Designing a minibinder against a clostridial WXG100 protein

A tyrosine on one of the target's helices stood out at this site, in a long, mostly hydrophobic face bordered by charged residues. The target was a WXG100 family type VII secretion target from Clostridia, and the binder was an 83-residue miniprotein that met it with two helices.

Target sequence: MAKFQVTASELKAAITDLQDKNRTFKNKVSELEQAQQALRAKWKGDANEAFNTAFQQDKDKWTTFSNLIDQYIQALQTIVQTYERAEDTNTSTARTRSY

Starting binder: SSSKKKMKRAKLLIKVLIVVTDKMTKLIDSGVSKGVAKLFNALKVIEKYFKKAADDDDDDDDDDEEEEELQAMLEELEEEEEE

Predicted starting complex, target first:
């Protein structure tokens, strides 16, 4: 018996947790961008332009990170779907469930 | 058998990605940029697992080493949170 076998359902739950974490990260980036835009409306001159340039460089890094996580999520979903189909084919006998 | 190994590796990959994403979220709160490169390096290490999943070539010796590498990376990332 297996102590605790990794199943398609458990991987789906873990992928959902990862999606939520990436959504939280994206929301944080959006909050920072909104705050930066409000500051730009009130602050003019060369210092404002330097601040905006630095912020855009950071936003590019954060966006690249989030896109990589989304790509890995898609790959993980494909792996789980493949395993889920194999799992369904093998368990179509009359089994009772446990618990 | 082969599916069980792949599911175990997928779980390790998801754990690493969750920790990396949480750490990145904390870094943008603090404004520290040098930790960003370290987290991108962690993503680069796990990229090979996704490339290998697309290939049909499956070598058991490599699989065991990859699981050990992923577990060690996860432990290292978790230790940094304690500092």
């Amino acid at each position: 018996m297996a102590k605790f076998q990794v199943t398609a359902s458990e991987l789906k739950a873990a992928i959902t947790d990862l999606q939520d974490k990436n959504r939280t990260f994206k929301n944080k980036v959006s909050e920072l961008e909104q705050a930066q835009q409000a500051l730009r409306a009130k602050w003019k001159g060369d210092a404002n332009e330097a601040f905006n340039t630095a912020f855009q460089q950071d936003k590019d890094k954060w966006t690249t990170f989030s896109n990589l996580i989304d790509q890995y999520i898609q790959a993980l979903q494909t792996i789980v779907q493949t395993y889920e189909r194999a799992e369904d084919t093998n368990t179509s006998t009359a089994r009772t469930r446990s618990y | 058998s082969s599916s069980k190994k792949k599911m175990k590796r997928a779980k390790l990959l998801i754990k690493v990605l969750i920790v990396v994403t949480d750490k990145m979220t904390k870094l943008i709160d603090s404004g520290v940029s040098k930790g960003v490169a370290k987290l991108f390096n962690a993503l680069k290490v796990i990229e090979k697992y996704f490339k290998k999943a697309a290939d049909d070539d499956d070598d058991d010796d490599d699989d065991d080493e990859e699981e050990e590498e992923l577990q060690a990376m996860l432990e290292e990332l978790e230790e940094e949170e304690e500092e």

All structures were computed and all binding outcomes predicted from them; nothing was measured. Mutations always refer to the binder, and the starting sequence served as the initial lead.

The first design combined F40W and F50S in helix 2. The binder's Phe40 had rested on target Thr64, Phe65 and Leu68, and its Phe50 on target Tyr72, Ala75 and Leu76. The interface was predicted to bind worse, with no reliable docking arrangement. Tryptophan may have been too bulky, or serine too small and polar for a hydrophobic patch.

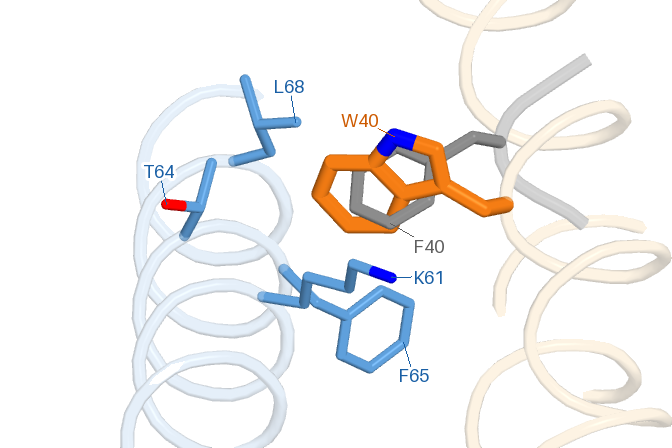
F40W near target Lys61, Thr64, Phe65 and Leu68, with the old side chain gray, the new one orange and target residues blue. These views use one predicted model apiece and draw its polar contacts as dashes; the text follows the consensus of the predictions, so the two can differ.

M7N, V20G and T21K changed helix 1. Binder Met7 had touched target Val6, Thr7, Ala8, Leu11 and Tyr83, while binder Val20 and Thr21 both met target Phe65, the threonine also reaching target Lys21. Predicted binding went down, and the binder's placement became uncertain. Glycine could have destabilized the helix, and the new lysine risked repelling the target's Lys21.

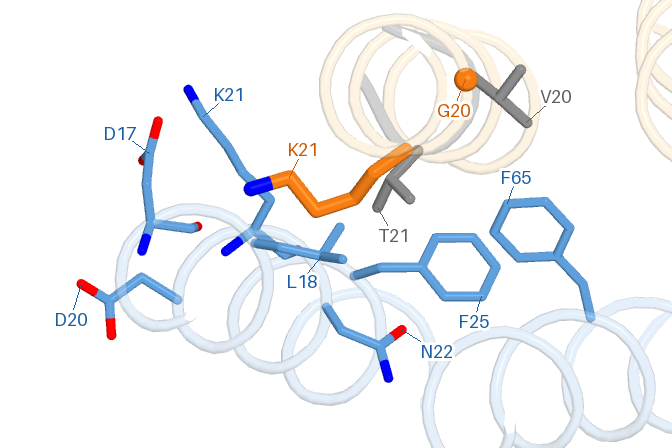
T21K and V20G laid onto the earlier pose, near target Lys21, Phe25 and Phe65.

Next came I18V and V20I. Binder Ile18 had contacted target Asp17, Leu18 and Lys21, and binder Val20 target Phe65. Modelled binding was on par with the current lead, which stayed. The shorter valine lost Asp17 and the isoleucine kept Phe65, suggesting some latitude in size among branched hydrophobics.

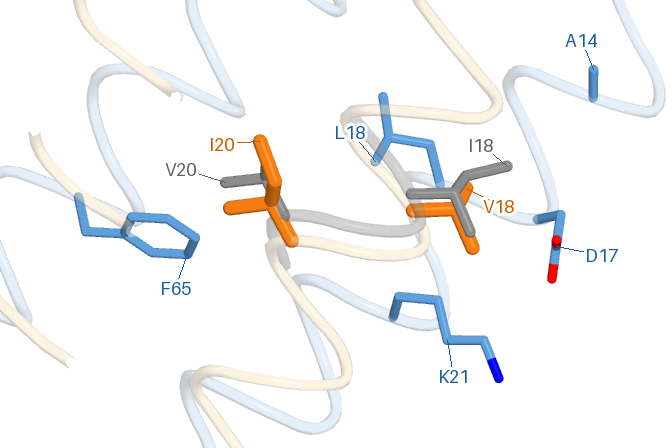
I18V and V20I near target Asp17, Leu18, Lys21 and Phe65.

S33T altered a binder loop serine that had no consistent contact with the target. Carrying it, the binder was predicted to attach far more firmly, and this became the current lead. The threonine made no consistent contact either, so the interface offered no explanation, though an effect on loop shape was conceivable.

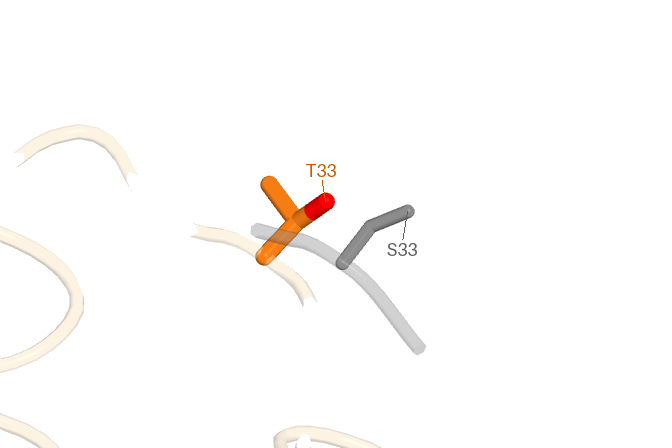
S33T, with no target residue close enough to draw.

K11I, F50R and A53S followed. Binder Lys11 had touched target Val6 and Leu11, binder Phe50 covered the patch around target Leu76, and binder Ala53 grazed target Ile79. The swaps left a much weaker predicted binder with no dependable pose. A charged arginine on a hydrophobic patch was a plausible cause, though not an isolated one.

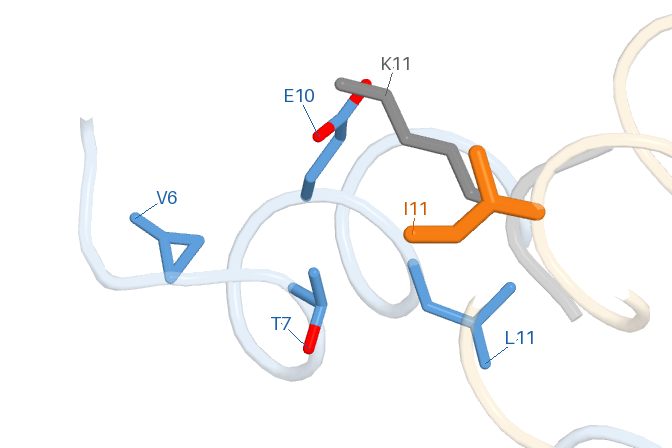
K11I near target Val6, Thr7, Glu10 and Leu11.

In the design with K4Q, I28A and E47R, binder Lys4 and Glu47 had only brushed target Gln5 and Tyr72, respectively. Binder Ile28 had contacted target Phe25, Lys28, Val29, Leu32 and Trp62. The interface was predicted to bind better, and all three mutations were kept. The glutamine met Gln5 and hydrogen bonded to the target's Val6 backbone, the alanine retained only Trp62, and the arginine grazed target Leu68 and Tyr72. The hydrogen bond may have helped, or the isoleucine may have been crowded.

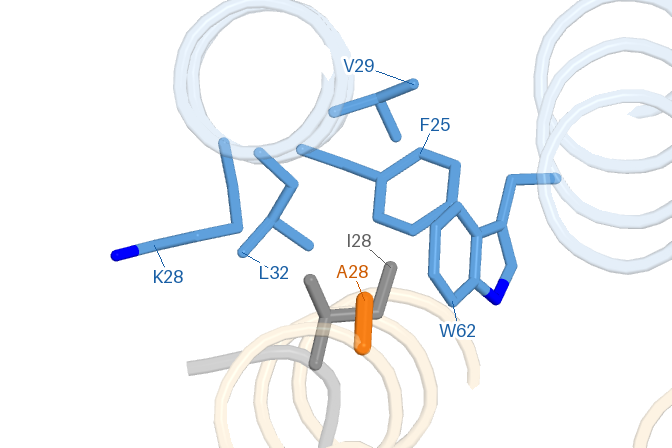
I28A near target Phe25, Lys28, Val29, Leu32 and Trp62.

M7K, F40M and A54K were tried together. Binder Met7 had sat among target Val6, Leu11 and Tyr83, binder Phe40 spanned target Lys61, Thr64, Phe65 and Leu68, and binder Ala54 had no regular partner. Predicted binding was flat, so the current lead stood. Binder Lys7 formed a salt bridge with target Glu87, Met40 kept only Thr64 and Phe65, and Lys54 stayed clear of the target. A gain and a loss may have cancelled.

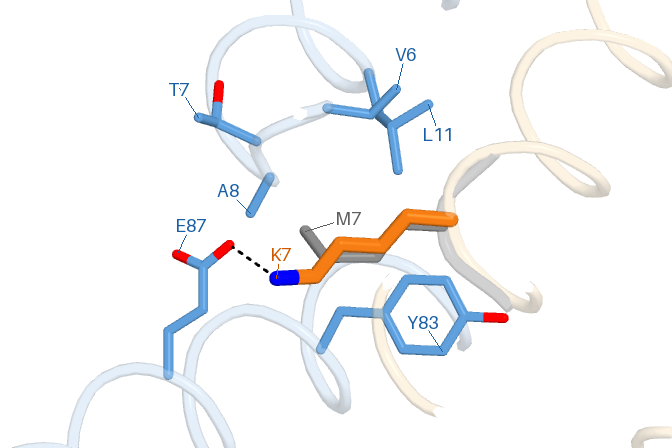
M7K near target Val6, Leu11, Tyr83 and Glu87.

Another design carried K6R, V20M, D29E and E75K. Binder Lys6 had touched target Tyr83, binder Val20 target Phe65, and binder Asp29 had a salt bridge with target Lys28; binder Glu75 lay off the interface. Computed binding matched the current lead, and nothing was kept. The arginine and methionine held the same partners, while the glutamate touched Lys28 without the salt bridge, hinting that this charge pair was dispensable.

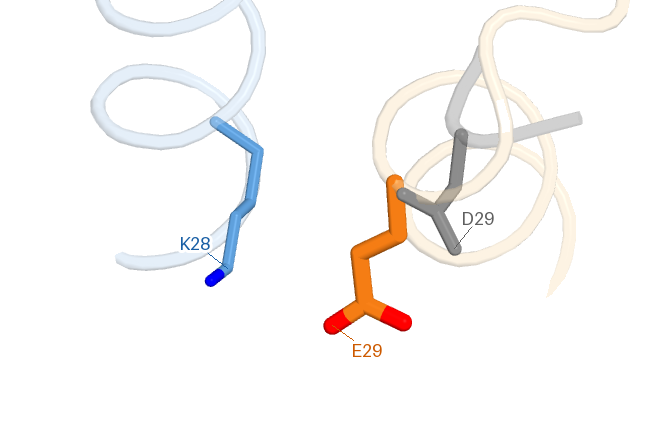
D29E beside target Lys28.

Q4T, A10V and L17F came next. Binder Gln4 had bonded to the target's Val6 backbone, binder Ala10 touched target Leu11, and binder Leu17 lay against target Leu18 and Tyr72. This binder was expected to attach less firmly. The threonine lost the hydrogen bond, the valine kept Leu11, and the phenylalanine added target Leu76, while binder Leu43 lost its packing against Tyr72. The larger ring may have displaced that neighbor.

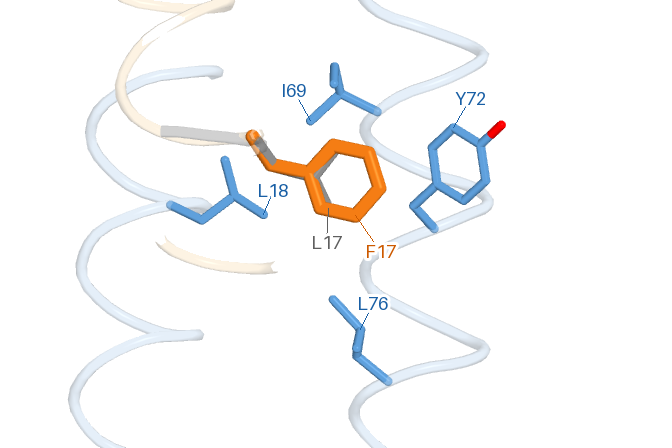
L17F near target Leu18, Ile69, Tyr72 and Leu76.

A10V returned alongside S3M, K8R and D22L. Binder Ser3 had no lasting contact, binder Lys8 and Ala10 touched target Val6 and Leu11, respectively, and binder Asp22 formed a salt bridge with target Lys21. The swaps made a stronger predicted binder, which became the current lead. The methionine and valine both reached target Tyr83, the arginine skimmed target Phe4 and Val6, and the leucine leaned on Lys21. Extra hydrophobic cover around Tyr83 perhaps outweighed the lost salt bridge.

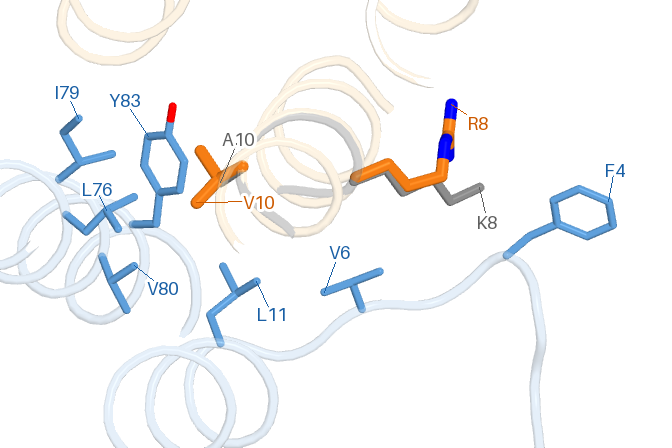
A10V and K8R near target Phe4, Val6, Leu11 and Tyr83.

L17D and F40Y replaced the binder leucine against target Leu18 and Tyr72 and the phenylalanine against target Thr64, Phe65 and Leu68. The interface was predicted to bind far worse, and no convincing complex emerged. Burying an aspartate among hydrophobic residues was probably costly, and the tyrosine's hydroxyl may have added to the problem.

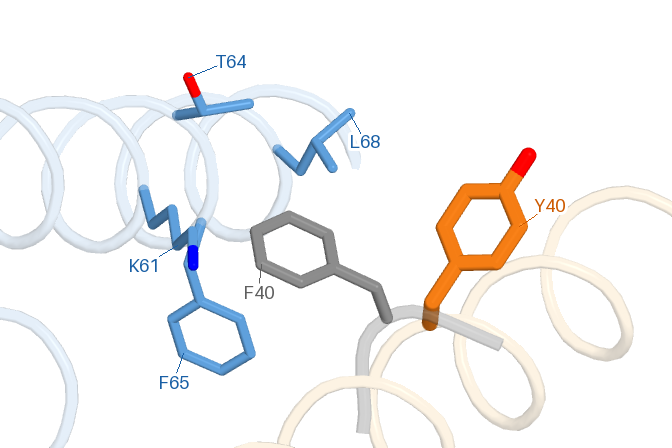
F40Y laid onto the earlier pose, near target Lys61, Thr64, Phe65 and Leu68.

With L22Y, L43A and F50W, the binder gave up a leucine touching target Lys21, another touching target Phe65, Leu68, Ile69 and Tyr72, and the phenylalanine over target Tyr72, Ala75 and Leu76. Predicted binding fell. The tyrosine found no stable partner, and the alanine kept just Phe65 and a backbone hydrogen bond to Tyr72. The tryptophan added target Ile79, apparently too little to offset the lost packing.

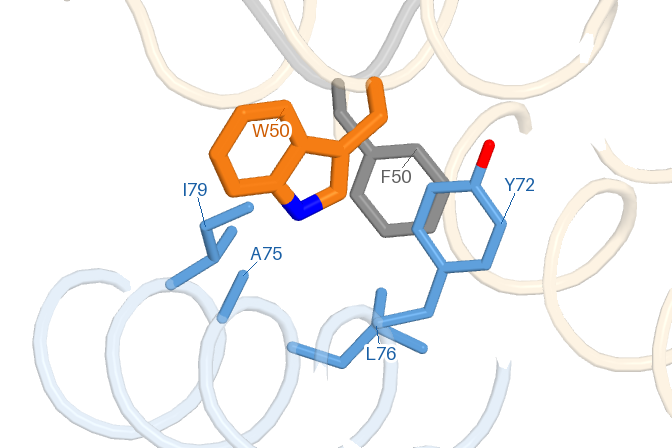
F50W near target Tyr72, Ala75, Leu76 and Ile79.

I14L, L17M and V20Q changed the middle of helix 1. Binder Ile14 had met target Ala14, Ile15 and Leu76, binder Leu17 target Leu18 and Tyr72, and binder Val20 target Phe65. Modelled binding was much weaker than the current lead's. Those contacts all survived, and the methionine added target Ile69, although a few contacts elsewhere dropped out. The contacts hardly explained so large a loss; altered shape or a polar glutamine against Phe65 might have.

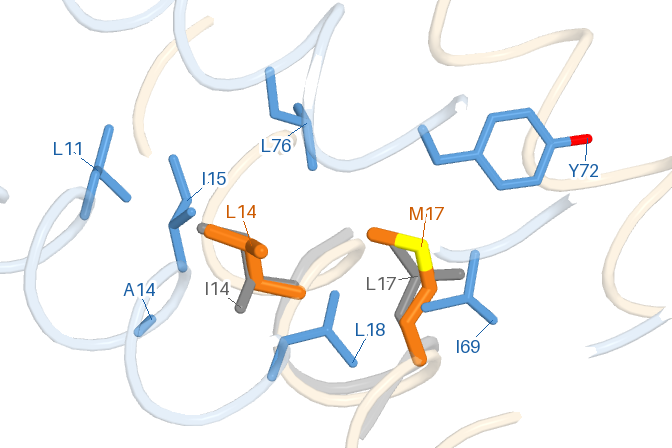
I14L and L17M near target Ala14, Ile15, Leu18 and Tyr72.

M7K was then paired with V36Y. Binder Met7 had touched target Val6, Thr7, Leu11, Tyr83 and Glu87, and binder Val36 only grazed target Lys61. The variant was predicted to attach about as firmly and was set aside. The lysine again bridged to Glu87, and the tyrosine contacted Lys61 and hydrogen bonded to target Trp62. These polar bonds may merely have repaid the cost of shedding water.

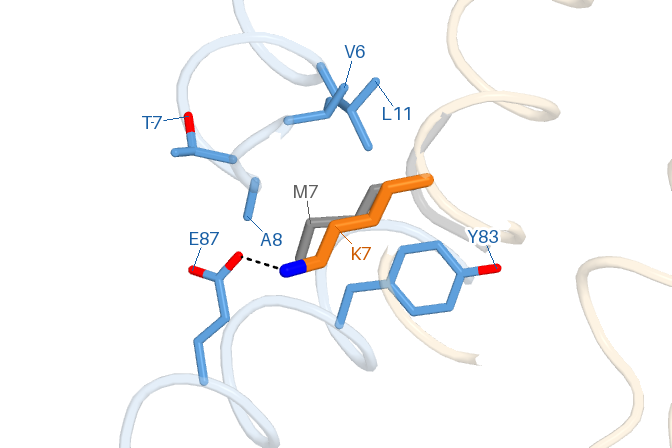
M7K with target Val6, Thr7, Leu11, Tyr83 and Glu87.

Another pairing joined M7K with F50I, replacing that same methionine and the binder phenylalanine on target Tyr72, Ala75 and Leu76. This gave a stronger predicted binder and a new current lead. The lysine bridged to target Glu87 and also hydrogen bonded to the target's Val6 backbone, while the isoleucine kept Tyr72 and Leu76. Since earlier M7K designs had been flat, the compact isoleucine may have fitted better, but neither mutation was tested alone.

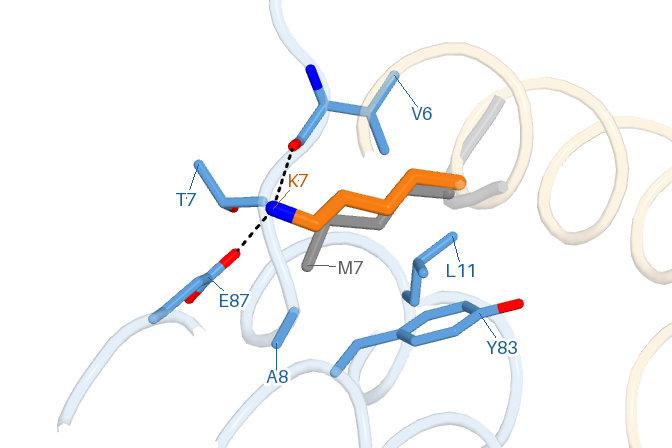
M7K among target Val6, Ala8, Leu11, Tyr83 and Glu87.

I14L, L17I, L22I and D29N followed. Binder Ile14 had touched target Ala14 and Ile15, binder Leu17 target Leu18 and Tyr72, and binder Leu22 target Lys21, while binder Asp29 bridged to target Lys28. The interface was predicted to bind far worse, without a trustworthy pose. Both designs containing I14L had now fared very badly, and every design altering binder Leu17 had lost ground, suggesting that side-chain shape mattered along this stretch.

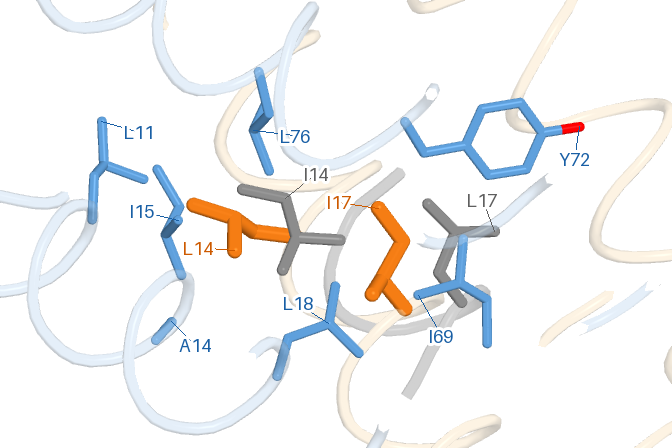
I14L and L17I near target Ala14, Ile15, Leu18 and Tyr72.

K6M and L43M replaced the binder lysine on target Tyr83 and the leucine on target Phe65, Leu68 and Tyr72. Predicted binding was flat, and the current lead remained. Both methionines kept those partners, and binder Met43 added target Ile69, so a long hydrophobic side chain seemed to serve about equally well there.

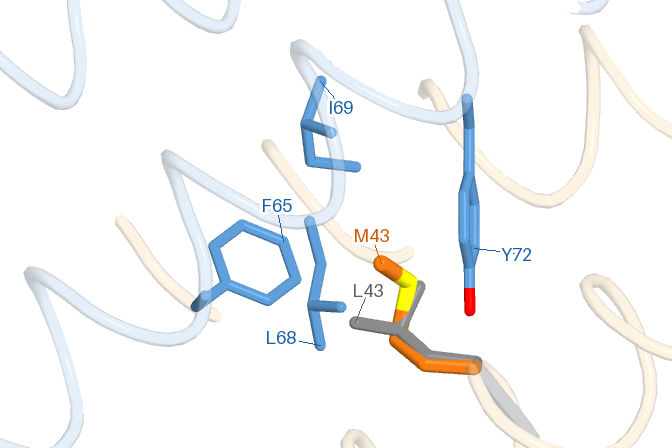
L43M near target Phe65, Leu68, Ile69 and Tyr72.

The best design overall carried S3M, K4Q, M7K, K8R, A10V, D22L, I28A, S33T, E47R and F50I. It was predicted to bind far better than the start, with a confidently modelled interface.

Final binder: SSMQKKKRRVKLLIKVLIVVTLKMTKLADSGVTKGVAKLFNALKVIRKYIKKAADDDDDDDDDDEEEEELQAMLEELEEEEEE

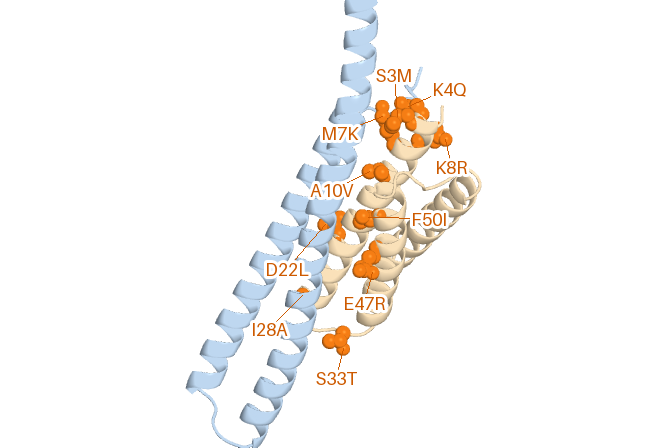
The final complex, with the target pale blue, the binder pale orange and side chains that differ from the start as orange spheres.

Since most mutations came in groups, the preferences at single positions were inferences. The predictions favored a hydrophobic core of binder Ile14 against target Ala14 and Ile15, Leu17 against target Leu18 and Tyr72, and Ile50 against target Tyr72 and Leu76. Around target Phe65 and Leu68, they favored nonpolar side chains: valine, isoleucine or methionine at binder position 20, phenylalanine or methionine at 40, and leucine or methionine at 43.

Toward the ends of the site, they favored binder Met3 and Val10 over target Tyr83, Gln4 bonding to the target's Val6 backbone, and Lys7 facing target Glu87. A small alanine sufficed at binder position 28, and threonine was preferred at 33 for reasons the contacts did not reveal. The predictions argued against polar or charged residues in the core, larger aromatics at binder positions 17, 40 and 50, shrinking binder Leu43, and assuming that swaps between leucine and isoleucine were harmless.